Client: The target is a CobQ/CobB/MinD/ParA nucleotide binding domain protein from Vibrionaceae.

Target sequence: MKYIVYYSSKGGGGKSTLAKLTHLTLTQCSNKIVTGDDTDPQQHYNFWMENNPELVAKDDEEPDYFIYDTQGFHTDVNEALLVATKDLNANILIPIRPVPSASSDKLSDEIREGQRIAARVKKLGVDKKCAFVLNGCDQRSKKDLAAFIKELSPLGIAICRKQISQRKAFGNGAFTKREIADMSELLIEVLL

Starting minibinder: SKEEILAEMFVIAKDSAKVMKRLPRLLRNFNKKPPNLSEEDVVEIVKQFFEILEEDEEEKKKR

Consultant: The structures and outcomes here all come from computational prediction, not from measurement.

Client: Does E3I+N36H+L37F strengthen the starting binder's hold on the target?

Consultant: Yes, it strengthens predicted binding. None of the three original residues has a steady target contact. Now I3 packs against target D76 and E79, H36 hydrogen-bonds to D76, and F37 lies against D76 and V77, with a backbone hydrogen bond to D76. Binder P35 adds another backbone bond there, while R63 loses its bond to target D59. Gripping the D76 region from both helix 1 and the loop probably helps, though no single mutation can take the credit. This becomes the current lead.

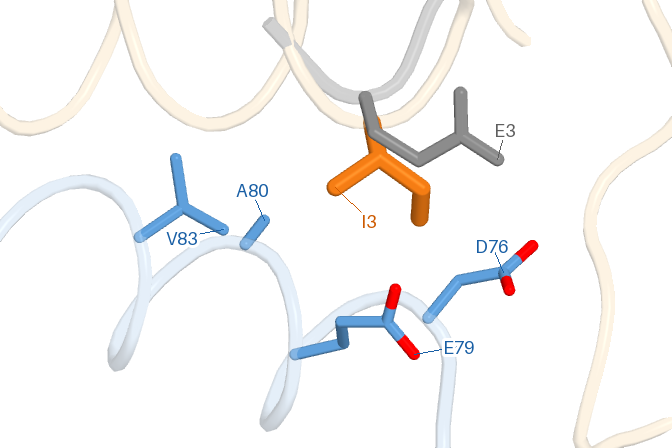
E3I is shown with target D76, E79, A80 and V83, with the old side chain gray, the new one orange and target residues blue. Each close-up shows one of several predicted models, with close polar atoms joined by dashes; a bond that most other predictions lack is treated as absent in the text.

Client: Suppose M20A+P24T is introduced into that lead. What happens to binding?

Consultant: It is predicted to improve greatly. In binder helix 2, M20 touches target Y3, F66 and Y68, whereas A20 keeps only F66. T24 retains proline's contacts with target D37, T39 and Y68 and adds a hydrogen bond to Y68. Binder R28 gains a salt bridge to target D37, and binder L6 meets target A80. Threonine's hydroxyl suits this polar patch, and removing proline may relax the helix, but the trial does not separate the mutations. Both carry forward.

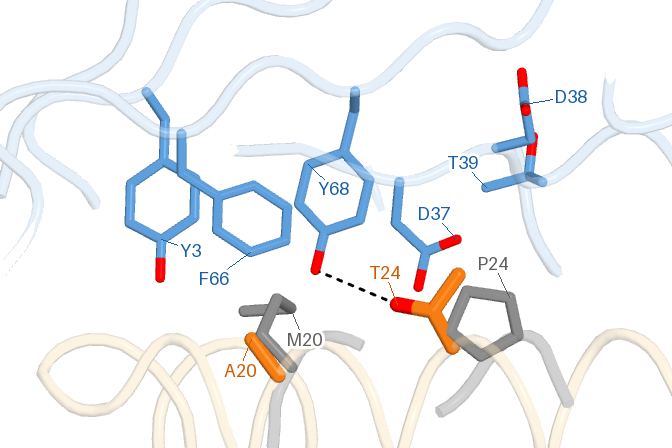
M20A+P24T is shown with target Y3, D37, T39, F66 and Y68.

Client: Does S1G+F50E raise, lower or preserve binding?

Consultant: It preserves predicted binding. Position 1 at the binder's tip and position 50 in helix 3 make no lasting target contact before or after, which may be why even trading an aromatic ring for a charge matters little. The current lead stays.

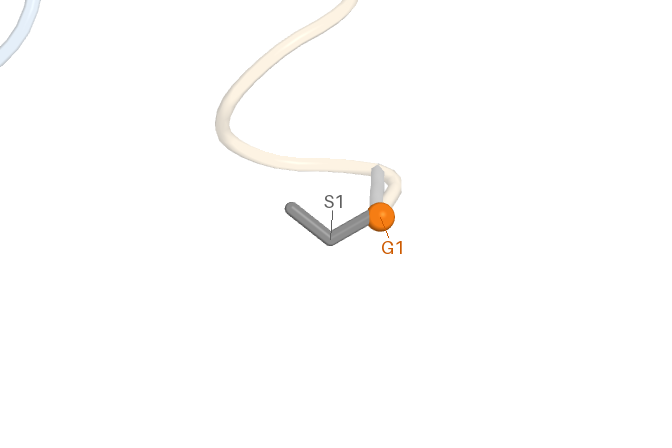
S1G is shown with no target residue near enough to draw.

Client: Give me a call on A13I+A20W: keep, cut or indifferent?

Consultant: Cut; predicted binding worsens sharply. Binder position 13 in helix 1 only grazes target Y3 either way. W20 reaches beyond target F66 to Y3, Y68, L81 and L88, but binder L6, F10 and T24 lose their respective contacts with target A80, Y68 and T39. The bulky ring may wedge the surfaces apart, although A13I could contribute. A side chain can touch more of the target while the whole interface suffers.

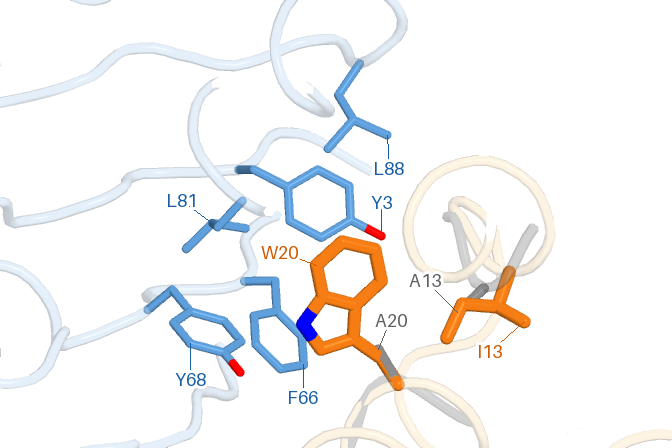
A13I+A20W is shown with target Y3, F66, Y68, L81 and L88.

Client: Is R25V+R63K a favourable change for binding?

Consultant: It is predicted to be neutral. Binder R25 in helix 2 and R63 at the chain's end only brush target D37 and D60, respectively, and their replacements make no steady contact. Binder T24 also loses its hydrogen bond to target Y68, suggesting that this bond alone is not decisive. Neither mutation is kept.

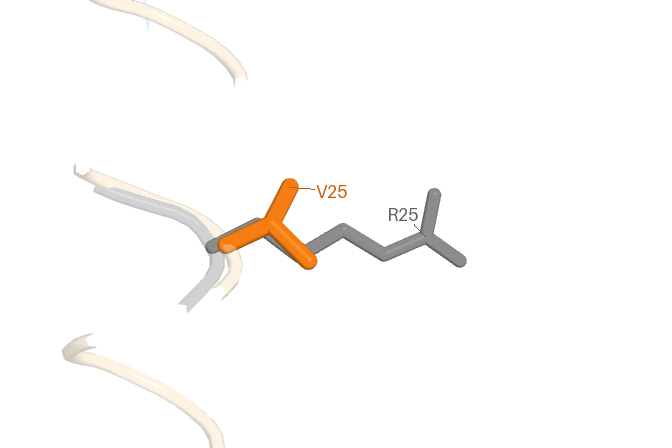
R25V is shown with no target residue within drawing range.

Client: Does N31G+P34S strengthen binding?

Consultant: Yes, modelled binding is stronger. Binder N31 in helix 2 rests on target T75 and V77, and glycine gives up both contacts. Loop position 34 has no steady contact with either side chain. The gains lie elsewhere: binder K2 packs against target D76, and binder R28 against target P41. A more flexible backbone may let the binder settle better, but the mutated residues' own contacts do not explain the result. This variant becomes the current lead.

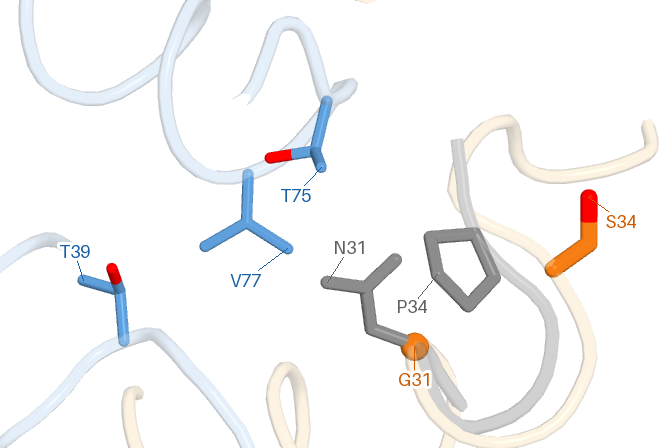
N31G+P34S is shown with target T39, T75 and V77.

Client: Suppose A7V+A20M goes in. What happens?

Consultant: Probably little change in predicted binding. In binder helix 1, V7 covers the same target A80, V83 and A84 as alanine. M20 regains target Y3 and Y68, while binder F10 loses Y68 and binder V11 loses target A84. Gains and losses may cancel. Methionine seems tolerable at 20, which hints that P24T matters in the earlier pair. The current lead is unchanged.

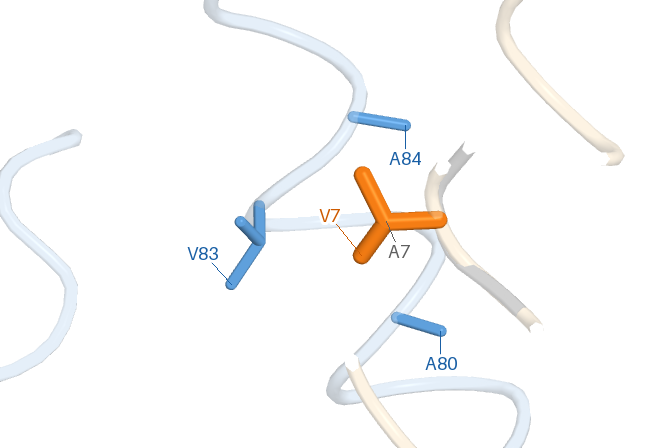
A7V is shown with target A80, V83 and A84.

Client: Indicate whether A7K+K21N+H36L raises, lowers or preserves binding.

Consultant: It preserves it, as modelled. Binder K7 keeps alanine's packing and adds a salt bridge to target D87. In helix 2, N21 trades lysine's hydrogen bond to target T35 for bonds to D37 and the G36 backbone, still touching F66. Binder L36 stays against target D76 but loses histidine's hydrogen bond there and its contact with H74. The new polar contacts may simply offset the lost ones. None of these mutations carries forward.

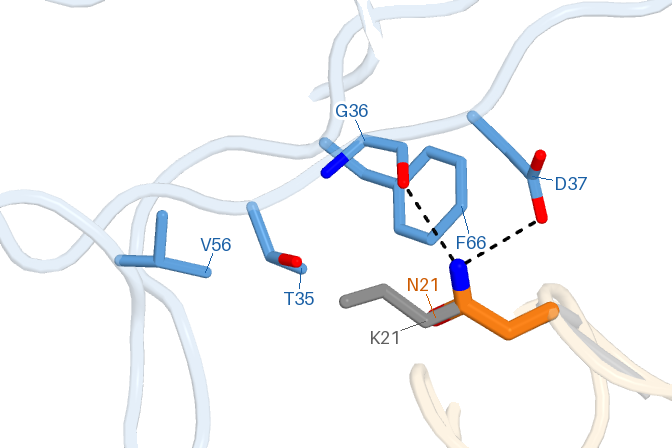
K21N is shown with target T35, G36, D37, V56 and F66.

Client: Keep, cut or indifferent on A7L+K14L?

Consultant: Cut; computed binding is far worse. Both sit in binder helix 1. L14 keeps lysine's backbone hydrogen bond to target Y3 and its contact with L88, and adds packing against Y3 and Y68. L7, however, loses target A80, as does binder I3, while binder K2 and F10 lose packing against target D76 and Y68, respectively. The leucines may shift the helix out of its close fit, though neither can be blamed alone.

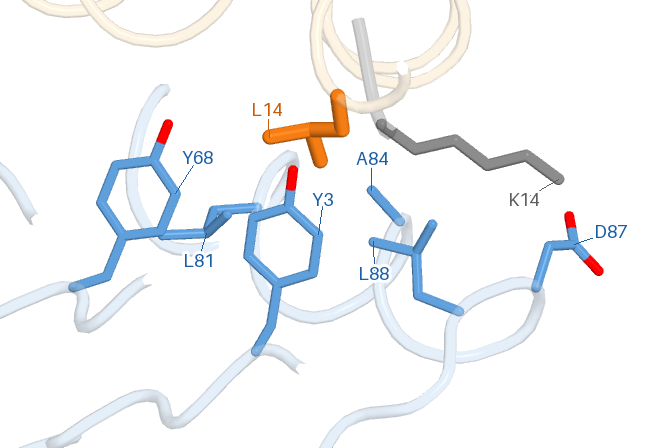
K14L is shown with target Y3, Y68, D87 and L88.

Client: Could you say whether I3G+F37N is favourable?

Consultant: No, it is predicted to be unfavourable. Binder I3 lies across target D76, E79 and A80, whereas glycine scarcely reaches A80. N37 keeps the backbone hydrogen bond to target D76 but loses phenylalanine's packing against D76 and V77. Binder K2 also loses its salt bridge to D76. This region appears to need nonpolar bulk as well as hydrogen bonds, so the current lead stands.

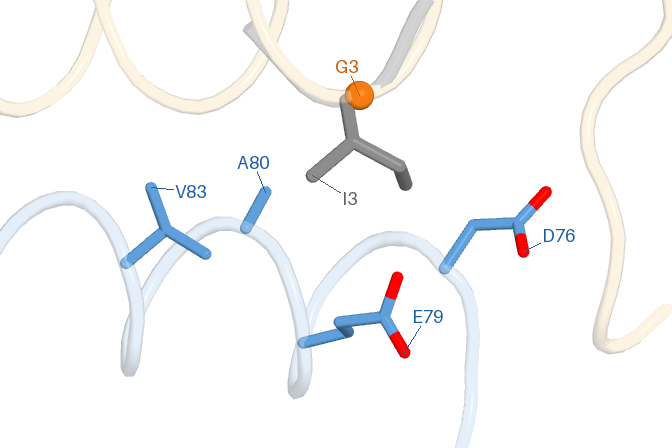
I3G is shown with target D76, E79, A80 and V83.

Client: Does F10I+K14I strengthen binding?

Consultant: No, predicted binding gets weaker. Binder F10 spans target Y68, A80, L81 and A84, and the shorter isoleucine misses Y68. I14 keeps the backbone bond to target Y3 and packs against Y3 and L88. Elsewhere, binder A17 loses target M1, and binder T24 loses its bond to Y68. The ring's lost reach may matter, as may placing two beta-branched residues in a helix. Both mutations are dropped.

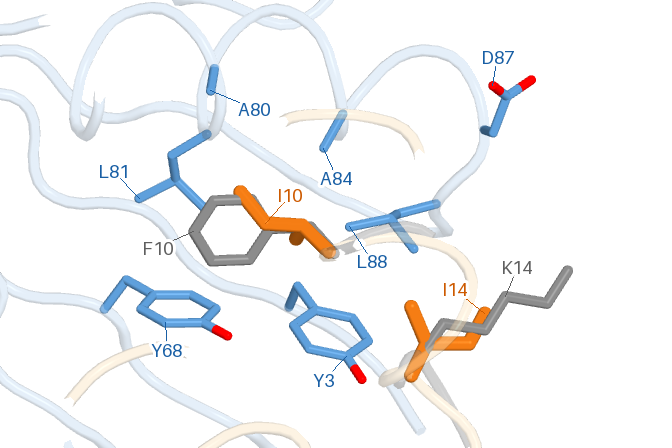
F10I+K14I is shown with target Y3, Y68, A80, L81, A84 and L88.

Client: Suppose the binder takes A20M+T24I. What happens to binding?

Consultant: It is expected to weaken. M20 adds target Y3 to its F66 contact. I24 keeps target D37 and Y68 and gains F66, but loses T39 and the hydrogen bond to Y68. Binder R28 also slips off target D40 and P41. Since A20M is tolerated alongside A7V, suspicion falls on T24I, which puts a larger, nonpolar side chain on a partly polar patch. The current lead stays.

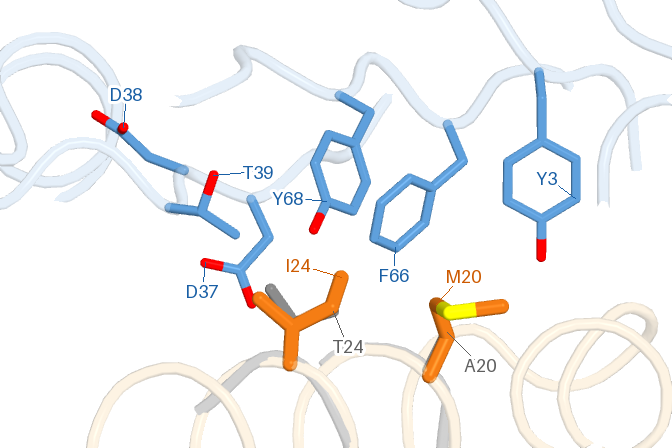
A20M+T24I is shown with target Y3, D37, T39, F66 and Y68.

Client: Does F10L+T24P raise, lower or preserve binding?

Consultant: It lowers predicted binding. Binder L10 holds target A80, L81 and A84 but, like isoleucine, misses Y68. P24 loses target T39 and the hydrogen bond to Y68. Between them, binder K14 loses its backbone bond to target Y3, and binder A17 leaves target M1 and F66 while gaining E62. A looser hold around Y68 and proline's strain on helix 2 are both plausible causes. Neither mutation is kept.

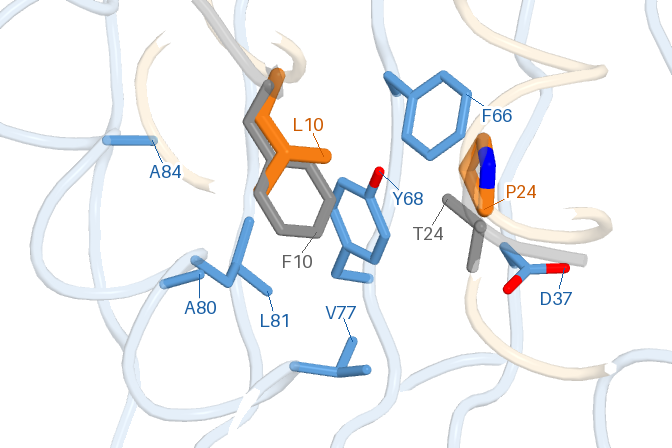
F10L+T24P is shown with target D37, F66, Y68, A80, L81 and A84.

Client: What is your call on K21R+T24R: keep, cut or indifferent?

Consultant: Cut; modelled binding worsens. Binder R21 still touches target F66 but exchanges T35 for a hydrogen bond to the G36 backbone. R24 keeps threonine's packing partners and bonds to the target's D38 backbone instead of Y68. Binder R28 again loses target D40 and P41. Positive charge might seem suited to this acidic stretch, but the long arginines may crowd or repel R28.

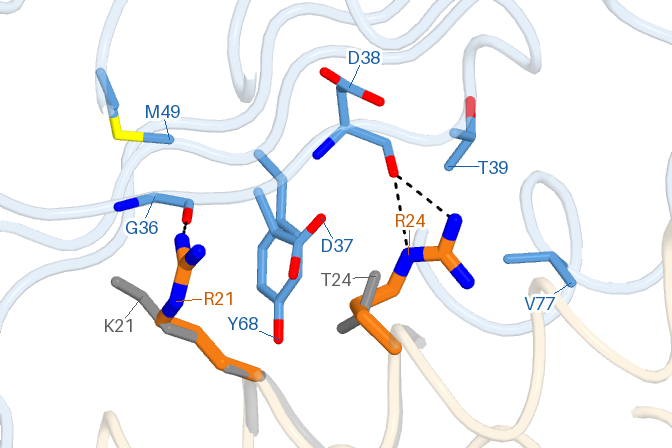
K21R+T24R is shown with target G36, D37, D38, T39 and Y68.

Client: Is A13D+K21D a favourable change?

Consultant: No, it is predicted to be strongly unfavourable. In the current lead, A13 skims target Y3, while K21 bonds to target T35 and rests on F66. The variant cannot be placed reliably on the target, so its contacts are unknown. Aspartate at 21 might be repelled by target D37, and a charge at 13 might be costly to bury, but both ideas are conjecture. The pair is dropped.

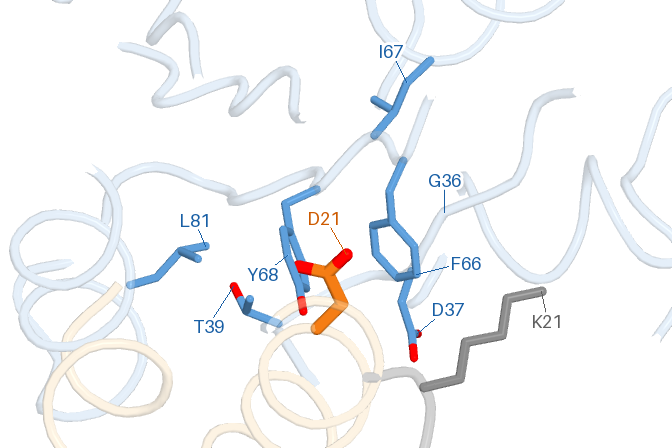
K21D is shown with the variant overlaid on the earlier design's pose, beside target G36, D37, F66 and Y68.

Client: Does L6R+A7M strengthen binding?

Consultant: No, computed binding gets much weaker. In helix 1, binder L6 and A7 both touch target A80, and neither replacement does. M7 keeps target V83 and A84. R6 forms a salt bridge with target D76, but binder K2 loses its own bridge there and I3 loses its D76 packing. The new charge pair seems merely to replace an existing one while the fit around A80 suffers. The current lead stays.

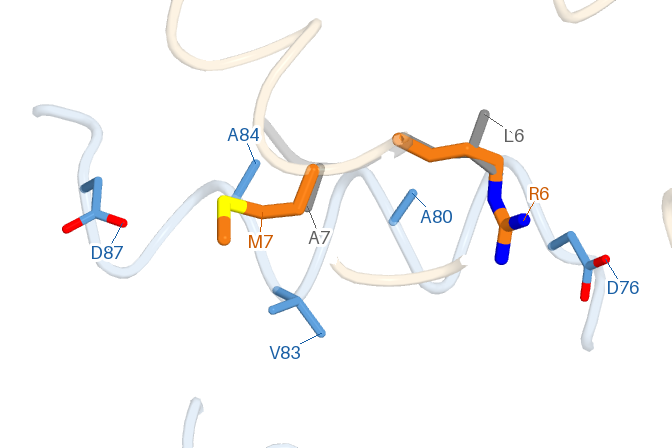
L6R+A7M is shown with target D76, A80, V83, A84 and D87.

Client: Which design is best overall?

Consultant: The one combining E3I+N36H+L37F, M20A+P24T and N31G+P34S. Its predicted binding is far better than the starting design's, and its interface is modelled with confidence.

Final sequence: SKIEILAEMFVIAKDSAKVAKRLTRLLRNFGKKSPHFSEEDVVEIVKQFFEILEEDEEEKKKR

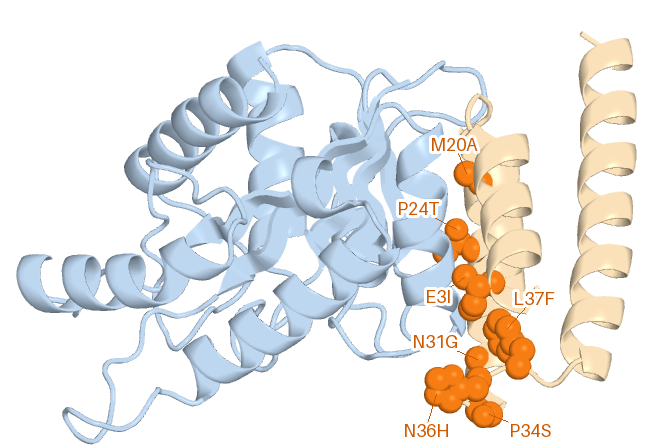
The whole final complex is shown with the target pale blue, the binder pale orange and side chains that differ from the start as orange spheres.

Client: What does this target want from a binder?

Consultant: The predictions favour close nonpolar packing along the target helix around A80 and A84, supplied by binder I3, L6, A7 and V11, with an aromatic F10 that also reaches target Y68. Around target D76 and V77, they favour a positive K2, hydrogen bonds from the binder's P35 to F37 loop, and a large nonpolar residue at 37. Binder K14 and A17 cover target Y3, L88 and F66. Facing target T35 to Q43, helix 2 does best with a hydrogen-bond donor such as lysine or asparagine at 21, a small polar threonine at 24, and room for R28 to pair with target D37. Alanine suffices at binder position 20.

Because the mutations come in groups, individual preferences remain inferences. The predictions argue against binder variants with tryptophan at 20, aspartates at 13 and 21, or proline, isoleucine or arginine at 24, and against any new contact that costs the packing around target A80.